# Designing a minibinder against a NifU family Fe-S cluster assembly protein

This site asks a binder to handle polar backbone and nonpolar side chains together. A target strand offers hydrogen-bonding groups and a tyrosine, while the neighbouring helix presents leucine, alanine and histidine, with lysines toward either end. Covering the nonpolar parts also takes water away from the polar ones, which then need new partners.

The target is a SUF system NifU family Fe-S cluster assembly protein from Verrucomicrobiota, possibly a single domain of it.

Target sequence: MMDELAELYQSILLEHNKNPHNKKKIQCVSCSAEGYNATCGDEINVDLELDNDVIKDIGFTGQGCAISQASGSLMTLFVQGKPKQEAAELANKVIGMLAGDAPIDPAQWGDLAALGGVRQFPARIKCATLAWHALLSALKQ

The starting minibinder has 69 residues: DLFERRLFRNAEFISAEGIRRKKEIIRLFNDFLKREKEDAFFVSVEKDGTLRVTVYYRGREFIFDFPLQ

Every structure here is computed, and every effect on binding comes from a model's assessment of the interface rather than an experiment.

At the start, the binder's first strand pairs with the target strand around E34 and Y36, and the binder's second helix lies alongside. All changes are in the binder, and each design is compared with the working design, meaning the best one so far.

## The first strand and the loop leading into it

The first design changes E to Y at position 38 and F to Y at position 41, and the modelled interface deteriorates sharply. Originally, binder E38 in the loop makes a backbone hydrogen bond to target T39, while F41 pairs its backbone with target Y36 and rests against that residue. The variant cannot be placed reliably on the target, so there are no new contacts to inspect, and either tyrosine could be responsible.

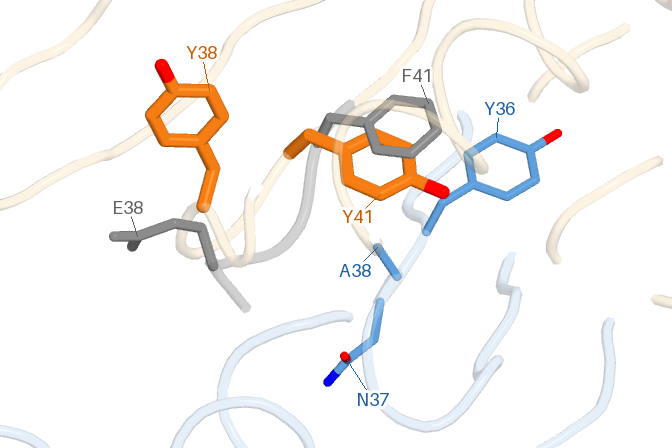
F to Y at position 41 and E to Y at position 38, laid onto the earlier pose near target Y36, N37 and A38, with old side chains gray, new ones orange and target residues blue. The close-ups each come from a single predicted structure, whose polar contacts are dashed; the description keeps to bonds found in a majority of the models.

Combining A to S at position 40 with the same F to Y at position 41 gives a predicted loss. Loop residue A40 only grazes target Y36, N37 and L130, and the new binding mode is uncertain. Both changes add a hydroxyl, which could be costly if buried without a partner. The shared tyrosine is a suspect, but it is never tested alone.

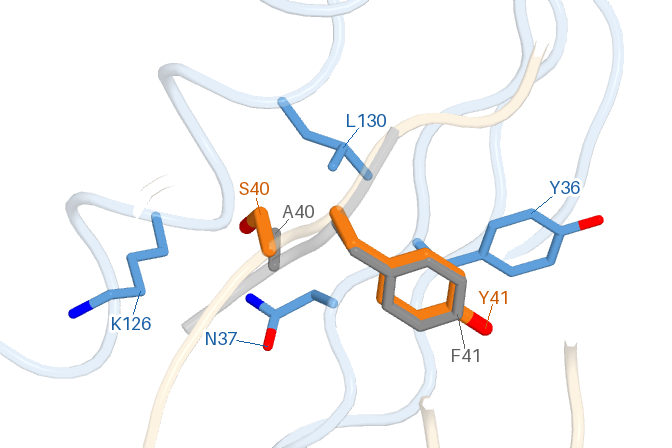
F to Y at position 41 and A to S at position 40, with target Y36, N37, K126 and L130.

With E to S at position 38 and F to L at position 41, the design is a much poorer predicted binder, and its placement is again unresolved. Leucine keeps position 41 nonpolar but gives up the flat ring beside target Y36. Hydrophobicity alone may not be enough, although removing the loop's glutamate could also account for the result.

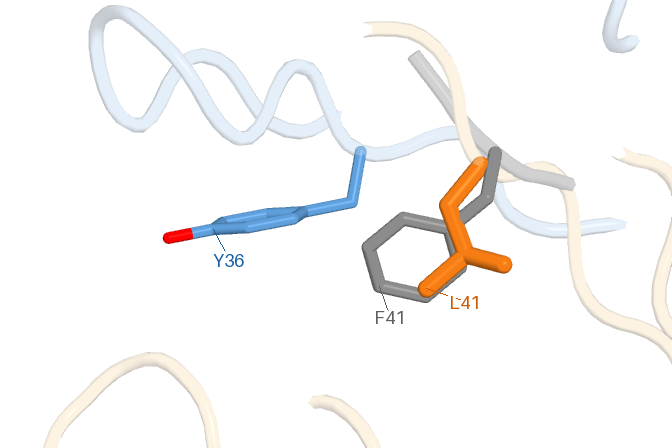
F to L at position 41, beside target Y36.

## Around the second helix

Changing K to H at position 22 is predicted to destabilize the complex severely. Binder K22 reaches from the second helix to form a salt bridge with target E34, and with histidine the model finds no convincing arrangement. Histidine is shorter and mostly uncharged at neutral pH, so it is probably a poor partner for that carboxylate.

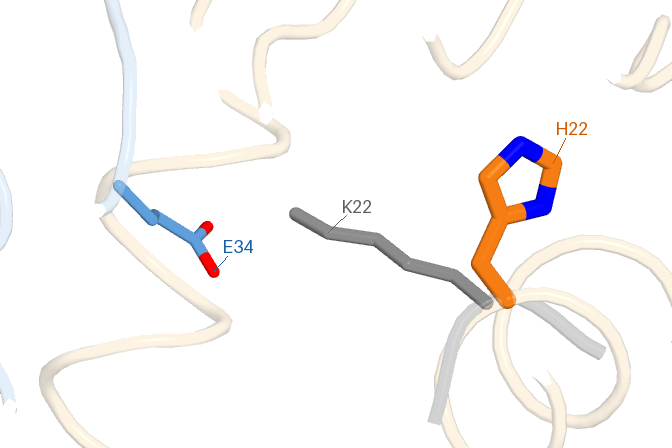
K to H at position 22, laid onto the earlier pose near target E34.

Next door, R to K at position 21 brings a large predicted gain. Neither side chain at this loop position touches the target consistently, and both are positive, so the contacts do not explain the result. This becomes the working design, with K21 carried forward.

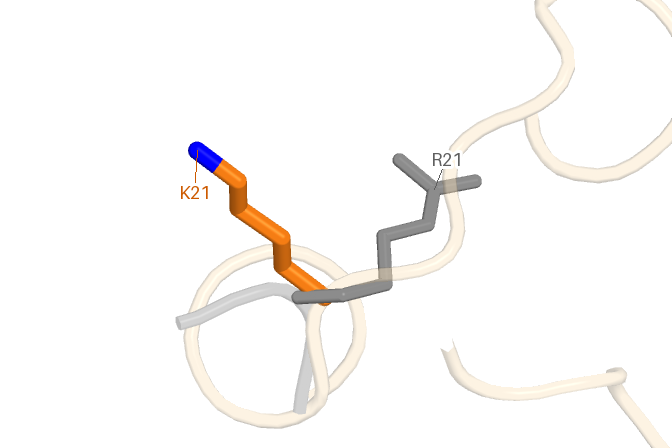
R to K at position 21, with no target residue close enough to draw.

## Across the target's helix and strand

The modelled interface deteriorates badly with D to W at position 39 and F to S at position 42. Binder D39 lies against target K126 and forms a salt bridge with it, and F42 covers target G35, L130, H133 and A134, where strand meets helix. No dependable complex emerges for the variant. Glycine and alanine leave room that a ring can fill and serine cannot, but a charge pair disappears at the same time.

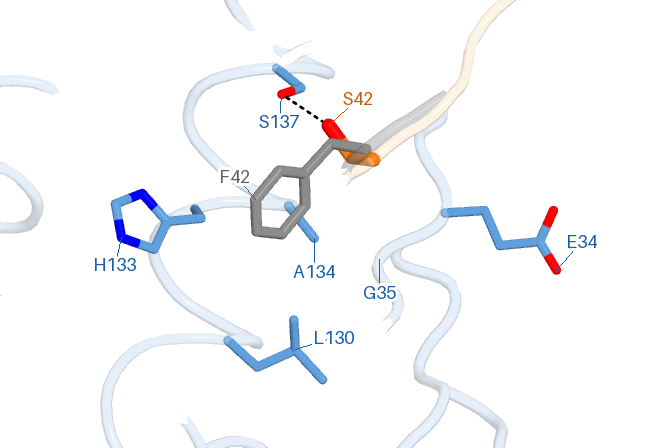
F to S at position 42, with target E34, G35, L130, H133, A134 and S137.

Y to F at position 56 makes a poorer predicted binder. From the binder's second strand, the tyrosine sits against target H133, whereas phenylalanine only brushes it. The hydroxyl may provide useful reach or help position the ring in this pose.

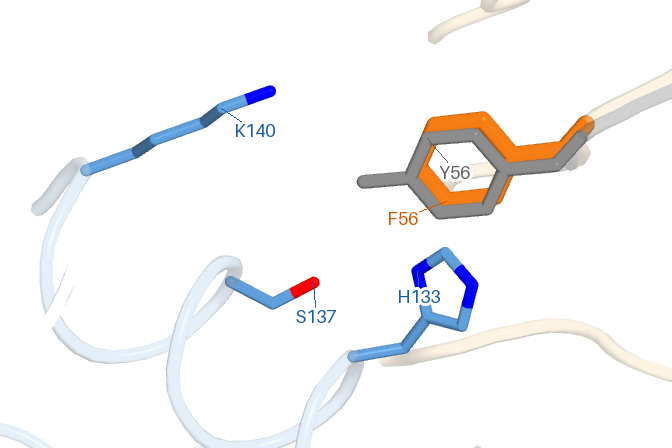
Y to F at position 56, near target H133, S137 and K140.

A large predicted loss follows I to L at position 26. Both residues press against target Y36 from the second helix, so the contacts offer no explanation. The two isomers branch at different carbons, and that difference in shape may matter against the ring.

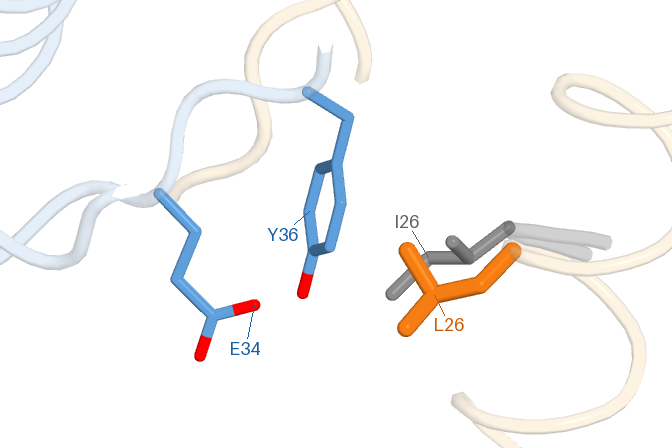
I to L at position 26, near target E34 and Y36.

Together, F to E at position 41 and F to V at position 42 are predicted to destabilize the complex. Here the binder settles into a different pose. V42 takes over the backbone pairing with target Y36, and E41 turns toward target K126, T129, L130 and H133, hydrogen bonding to T129, H133 and the backbone of L130. Binder V43 now meets target H133 and A134, and binder K34 reaches target A38.

In exchange, binder D39 loses its salt bridge, V43 its backbone pairing with target E34, and S44 its contact with target A33. The new hydrogen bonds apparently do not make up for these losses, the removal of both rings and the likely cost of partly burying a carboxylate.

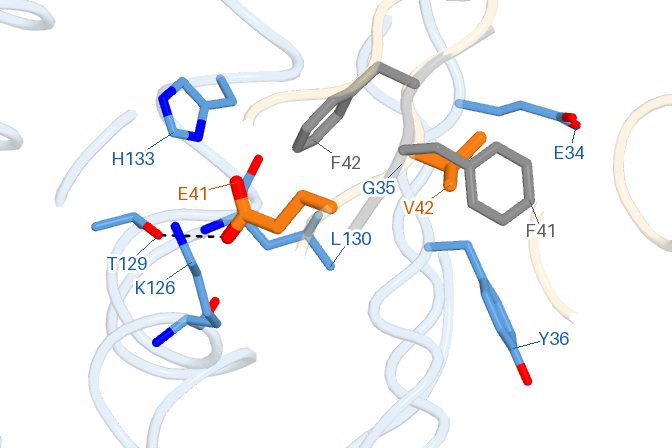
F to E at position 41 and F to V at position 42, with target E34, G35, Y36, K126, T129, L130 and H133.

On its own, D to W at position 39 gives a much poorer predicted binder, with no well-defined position on the target. A bulky neutral ring cannot replace the aspartate's salt bridge to target K126, and it may crowd the loop. This change is therefore enough to cause a large predicted loss, so the earlier pairing says little about serine at position 42.

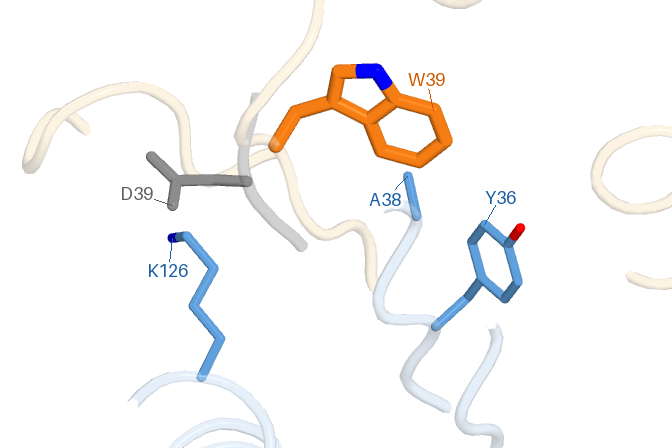
D to W at position 39, near target Y36, A38 and K126.

## The edges of the interface

L to D at position 33 with E to R at position 46 produces a steep predicted loss. The original residues are peripheral, with binder L33 just reaching target A38 and E46 just reaching target Q141. The variant's docking is too uncertain to read. Aspartate is a weak helix former and may unsettle the binder's second helix, though the charge reversal at position 46 could contribute too.

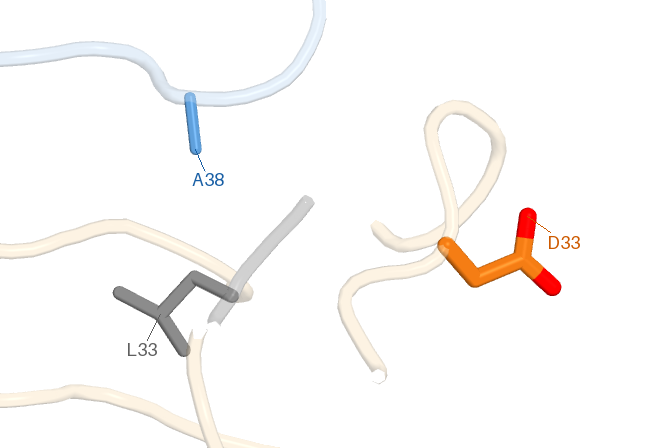
L to D at position 33, laid onto the earlier pose near target A38.

When K to P at position 22 accompanies E to A at position 46, the modelled interface deteriorates greatly. Proline makes no lasting contact with the target, so the salt bridge to target E34 is gone. Alanine skims target Q141 much as glutamate does, and binder D39 picks up a contact with target N37. Given the histidine result, the missing lysine is the likelier cause.

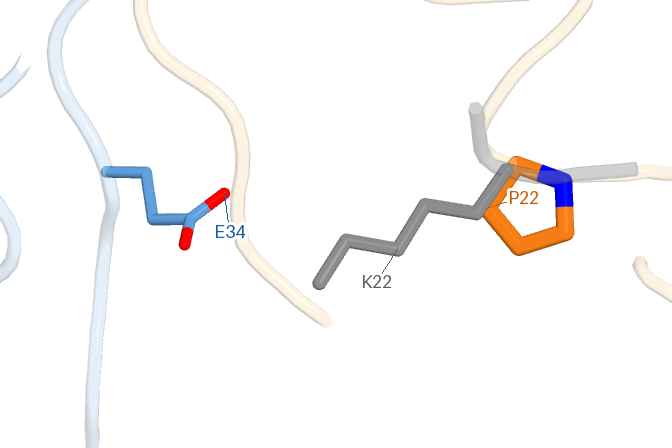
K to P at position 22, near target E34.

K to S at position 37 plus S to V at position 44 is predicted to stabilize the complex substantially. Loop residue 37 goes from a glancing contact with target T39 to no regular contact. Position 44, previously against target A33 and Q141, now lies against target E34 and pairs with its backbone.

The pose shifts, moving the strand register by one residue. Binder F42 and V44 now pair with target Y36 and E34, the jobs formerly held by F41 and V43. Because side chains alternate between the faces of a strand, F41 now contacts target N37, K126, L130 and H133, and V43 covers target H133 and A134. The backbone of binder E38 bonds to target K126, while D39 gives up its salt bridge and N30 draws back from target A38.

Valine favors strand conformations and plausibly supports this register, but neither change is tested separately. Both join K21 in the new working design.

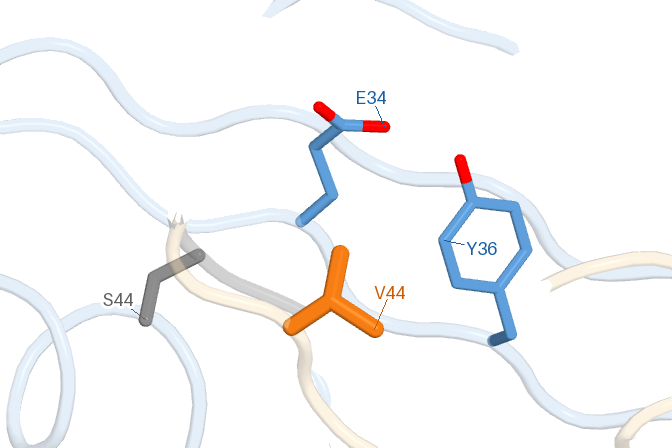
S to V at position 44, with the old binder laid onto the new pose, beside target E34 and Y36.

## The paired strands and their neighbours

F to R at position 42 causes a large predicted loss. In the current register, binder F42 pairs with the backbone of target Y36 and leans on that residue, and the arginine variant has no credible placement. Arginine could make the same backbone bonds in principle, which suggests that the nonpolar ring matters.

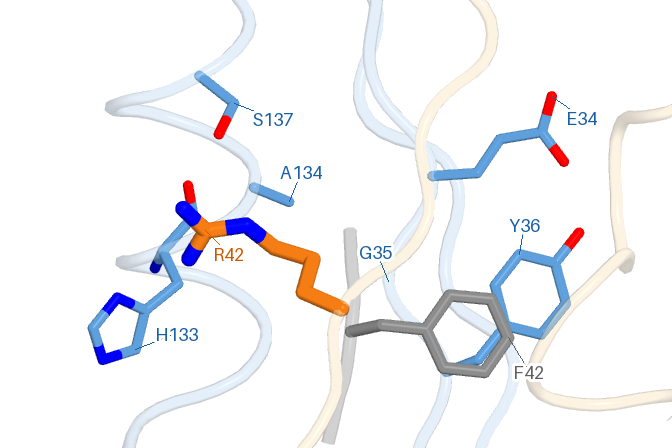
F to R at position 42, laid onto the earlier pose near target E34, G35, Y36, H133, A134 and S137.

The design with D to M at position 39 and V to K at position 43 is a far poorer predicted binder, and the model cannot settle on how it docks. Binder D39 is by now only marginally in touch with target K126, while V43 sits on target H133 and A134. Forcing a long, charged side chain into that spot seems the more probable problem, though the two changes are not separated.

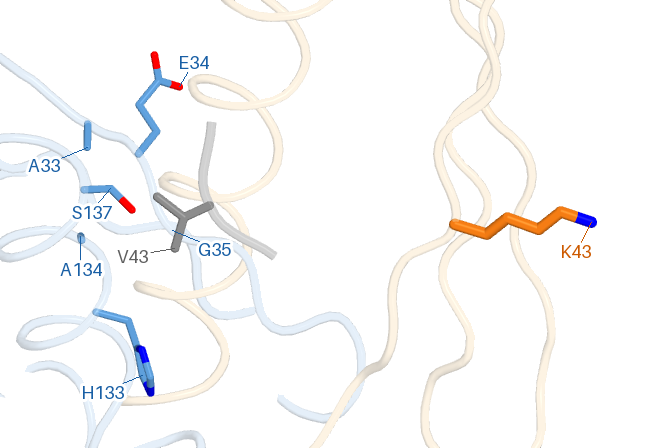
V to K at position 43, laid onto the earlier pose near target A33, E34, G35, H133, A134 and S137.

S to G at position 37 with Y to F at position 56 leaves the modelled interface about as good as before. Position 37 stays clear of the target, F56 keeps the contact with target H133, and binder V43 adds one with target S137. Earlier, phenylalanine here weakens that histidine contact, so the hydroxyl's value may depend on the pose, or the glycine may compensate. Neither change is kept.

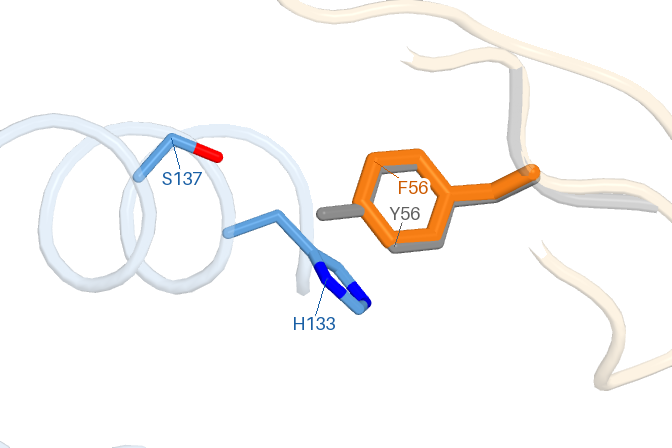
Y to F at position 56, near target H133 and S137.

Predicted binding is also essentially unchanged by N to I at position 30 with R to K at position 60. Binder N30 lightly touches target Y36 and A38, and isoleucine makes firmer contact with Y36. Position 60, on the third strand, has no persistent target contact either way. The added packing brings no net benefit in this combination, and the working design stays as it is.

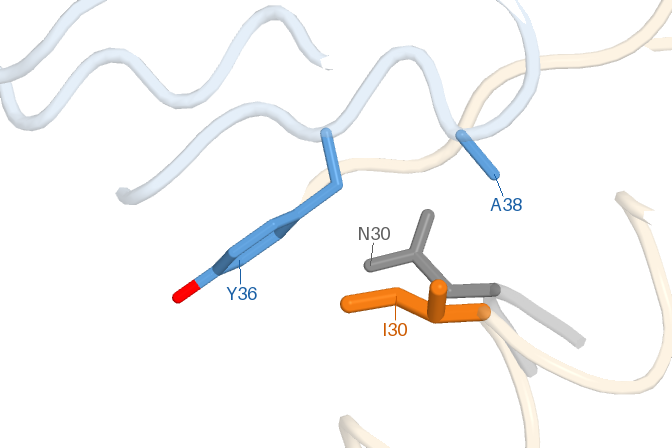
N to I at position 30, near target Y36 and A38.

V to W at position 43 and V to K at position 44 together are predicted to destabilize the complex strongly, leaving no trustworthy pose. The first valine fits against target H133 and A134, where tryptophan may be too large. The second holds the backbone pairing with target E34.

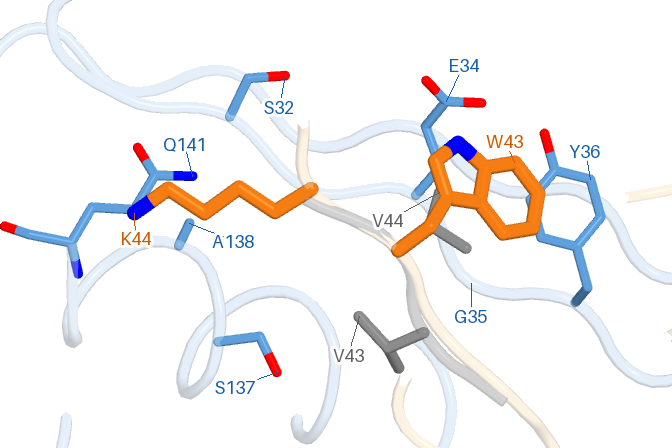
V to W at position 43 and V to K at position 44, laid onto the earlier pose near target E34, G35, Y36, S137 and Q141.

V to K at position 44 alone also gives a large predicted loss and an unresolved binding mode, so the preceding design cannot establish that tryptophan is harmful. Lysine might look attractive beside target E34, but the valine's contacts there are backbone pairing and close packing. A flexible lysine probably supports these less well, and binder K22 already supplies the opposing charge.

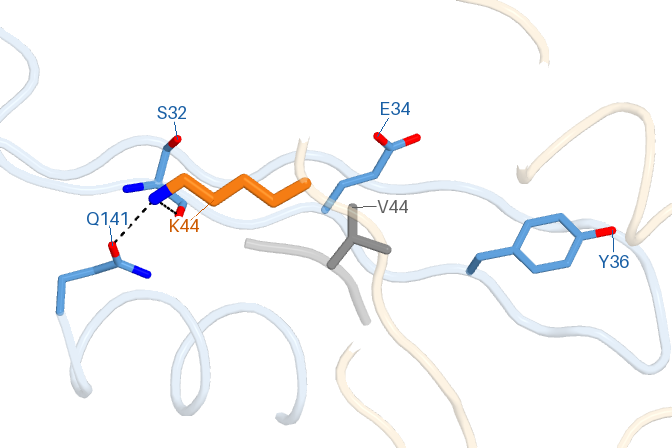
V to K at position 44, near target S32, E34, Y36 and Q141.

## What this target wants from a binder

The best design overall carries R to K at position 21, K to S at position 37 and S to V at position 44. It is a far better predicted binder than the start, and its interface is modelled with confidence.

Final sequence: DLFERRLFRNAEFISAEGIRKKKEIIRLFNDFLKRESEDAFFVVVEKDGTLRVTVYYRGREFIFDFPLQ

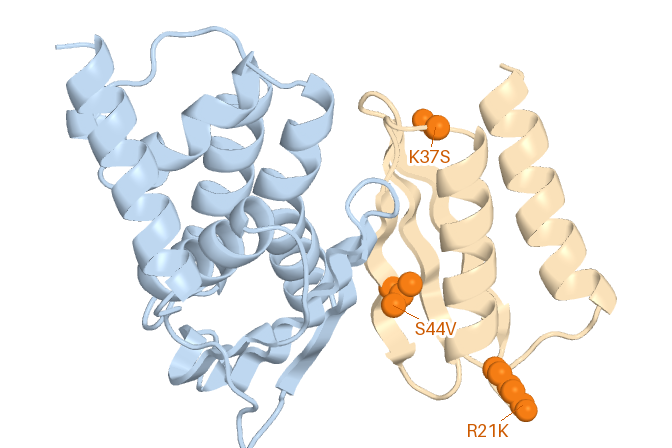
The whole final complex, with the target pale blue, the binder pale orange and side chains that differ from the start as orange spheres.

The predictions favor a nonpolar binder strand paired with the target's strand, with aromatic F42 opposite target Y36 and compact, branched V44 opposite target E34. On its other face, F41 covers target N37, K126, L130 and H133, V43 fits against H133 and A134, and V45 meets A33, S137 and Q141. Binder E38 adds a backbone hydrogen bond to target K126.

Around that strand, they favor lysine at position 22 to pair with target E34, and isoleucine rather than leucine at position 26 against target Y36. An aromatic ring at position 56 rests on target H133, with tyrosine the safer choice. Lysine is preferred to arginine at position 21, for reasons the contacts do not reveal.

The modelled results argue against removing the lysine at position 22, placing tryptophan at position 39 in the original pose, or introducing charges at positions 41 to 44. That last warning is firmest for arginine at position 42 and lysine at position 44, which are each tested alone.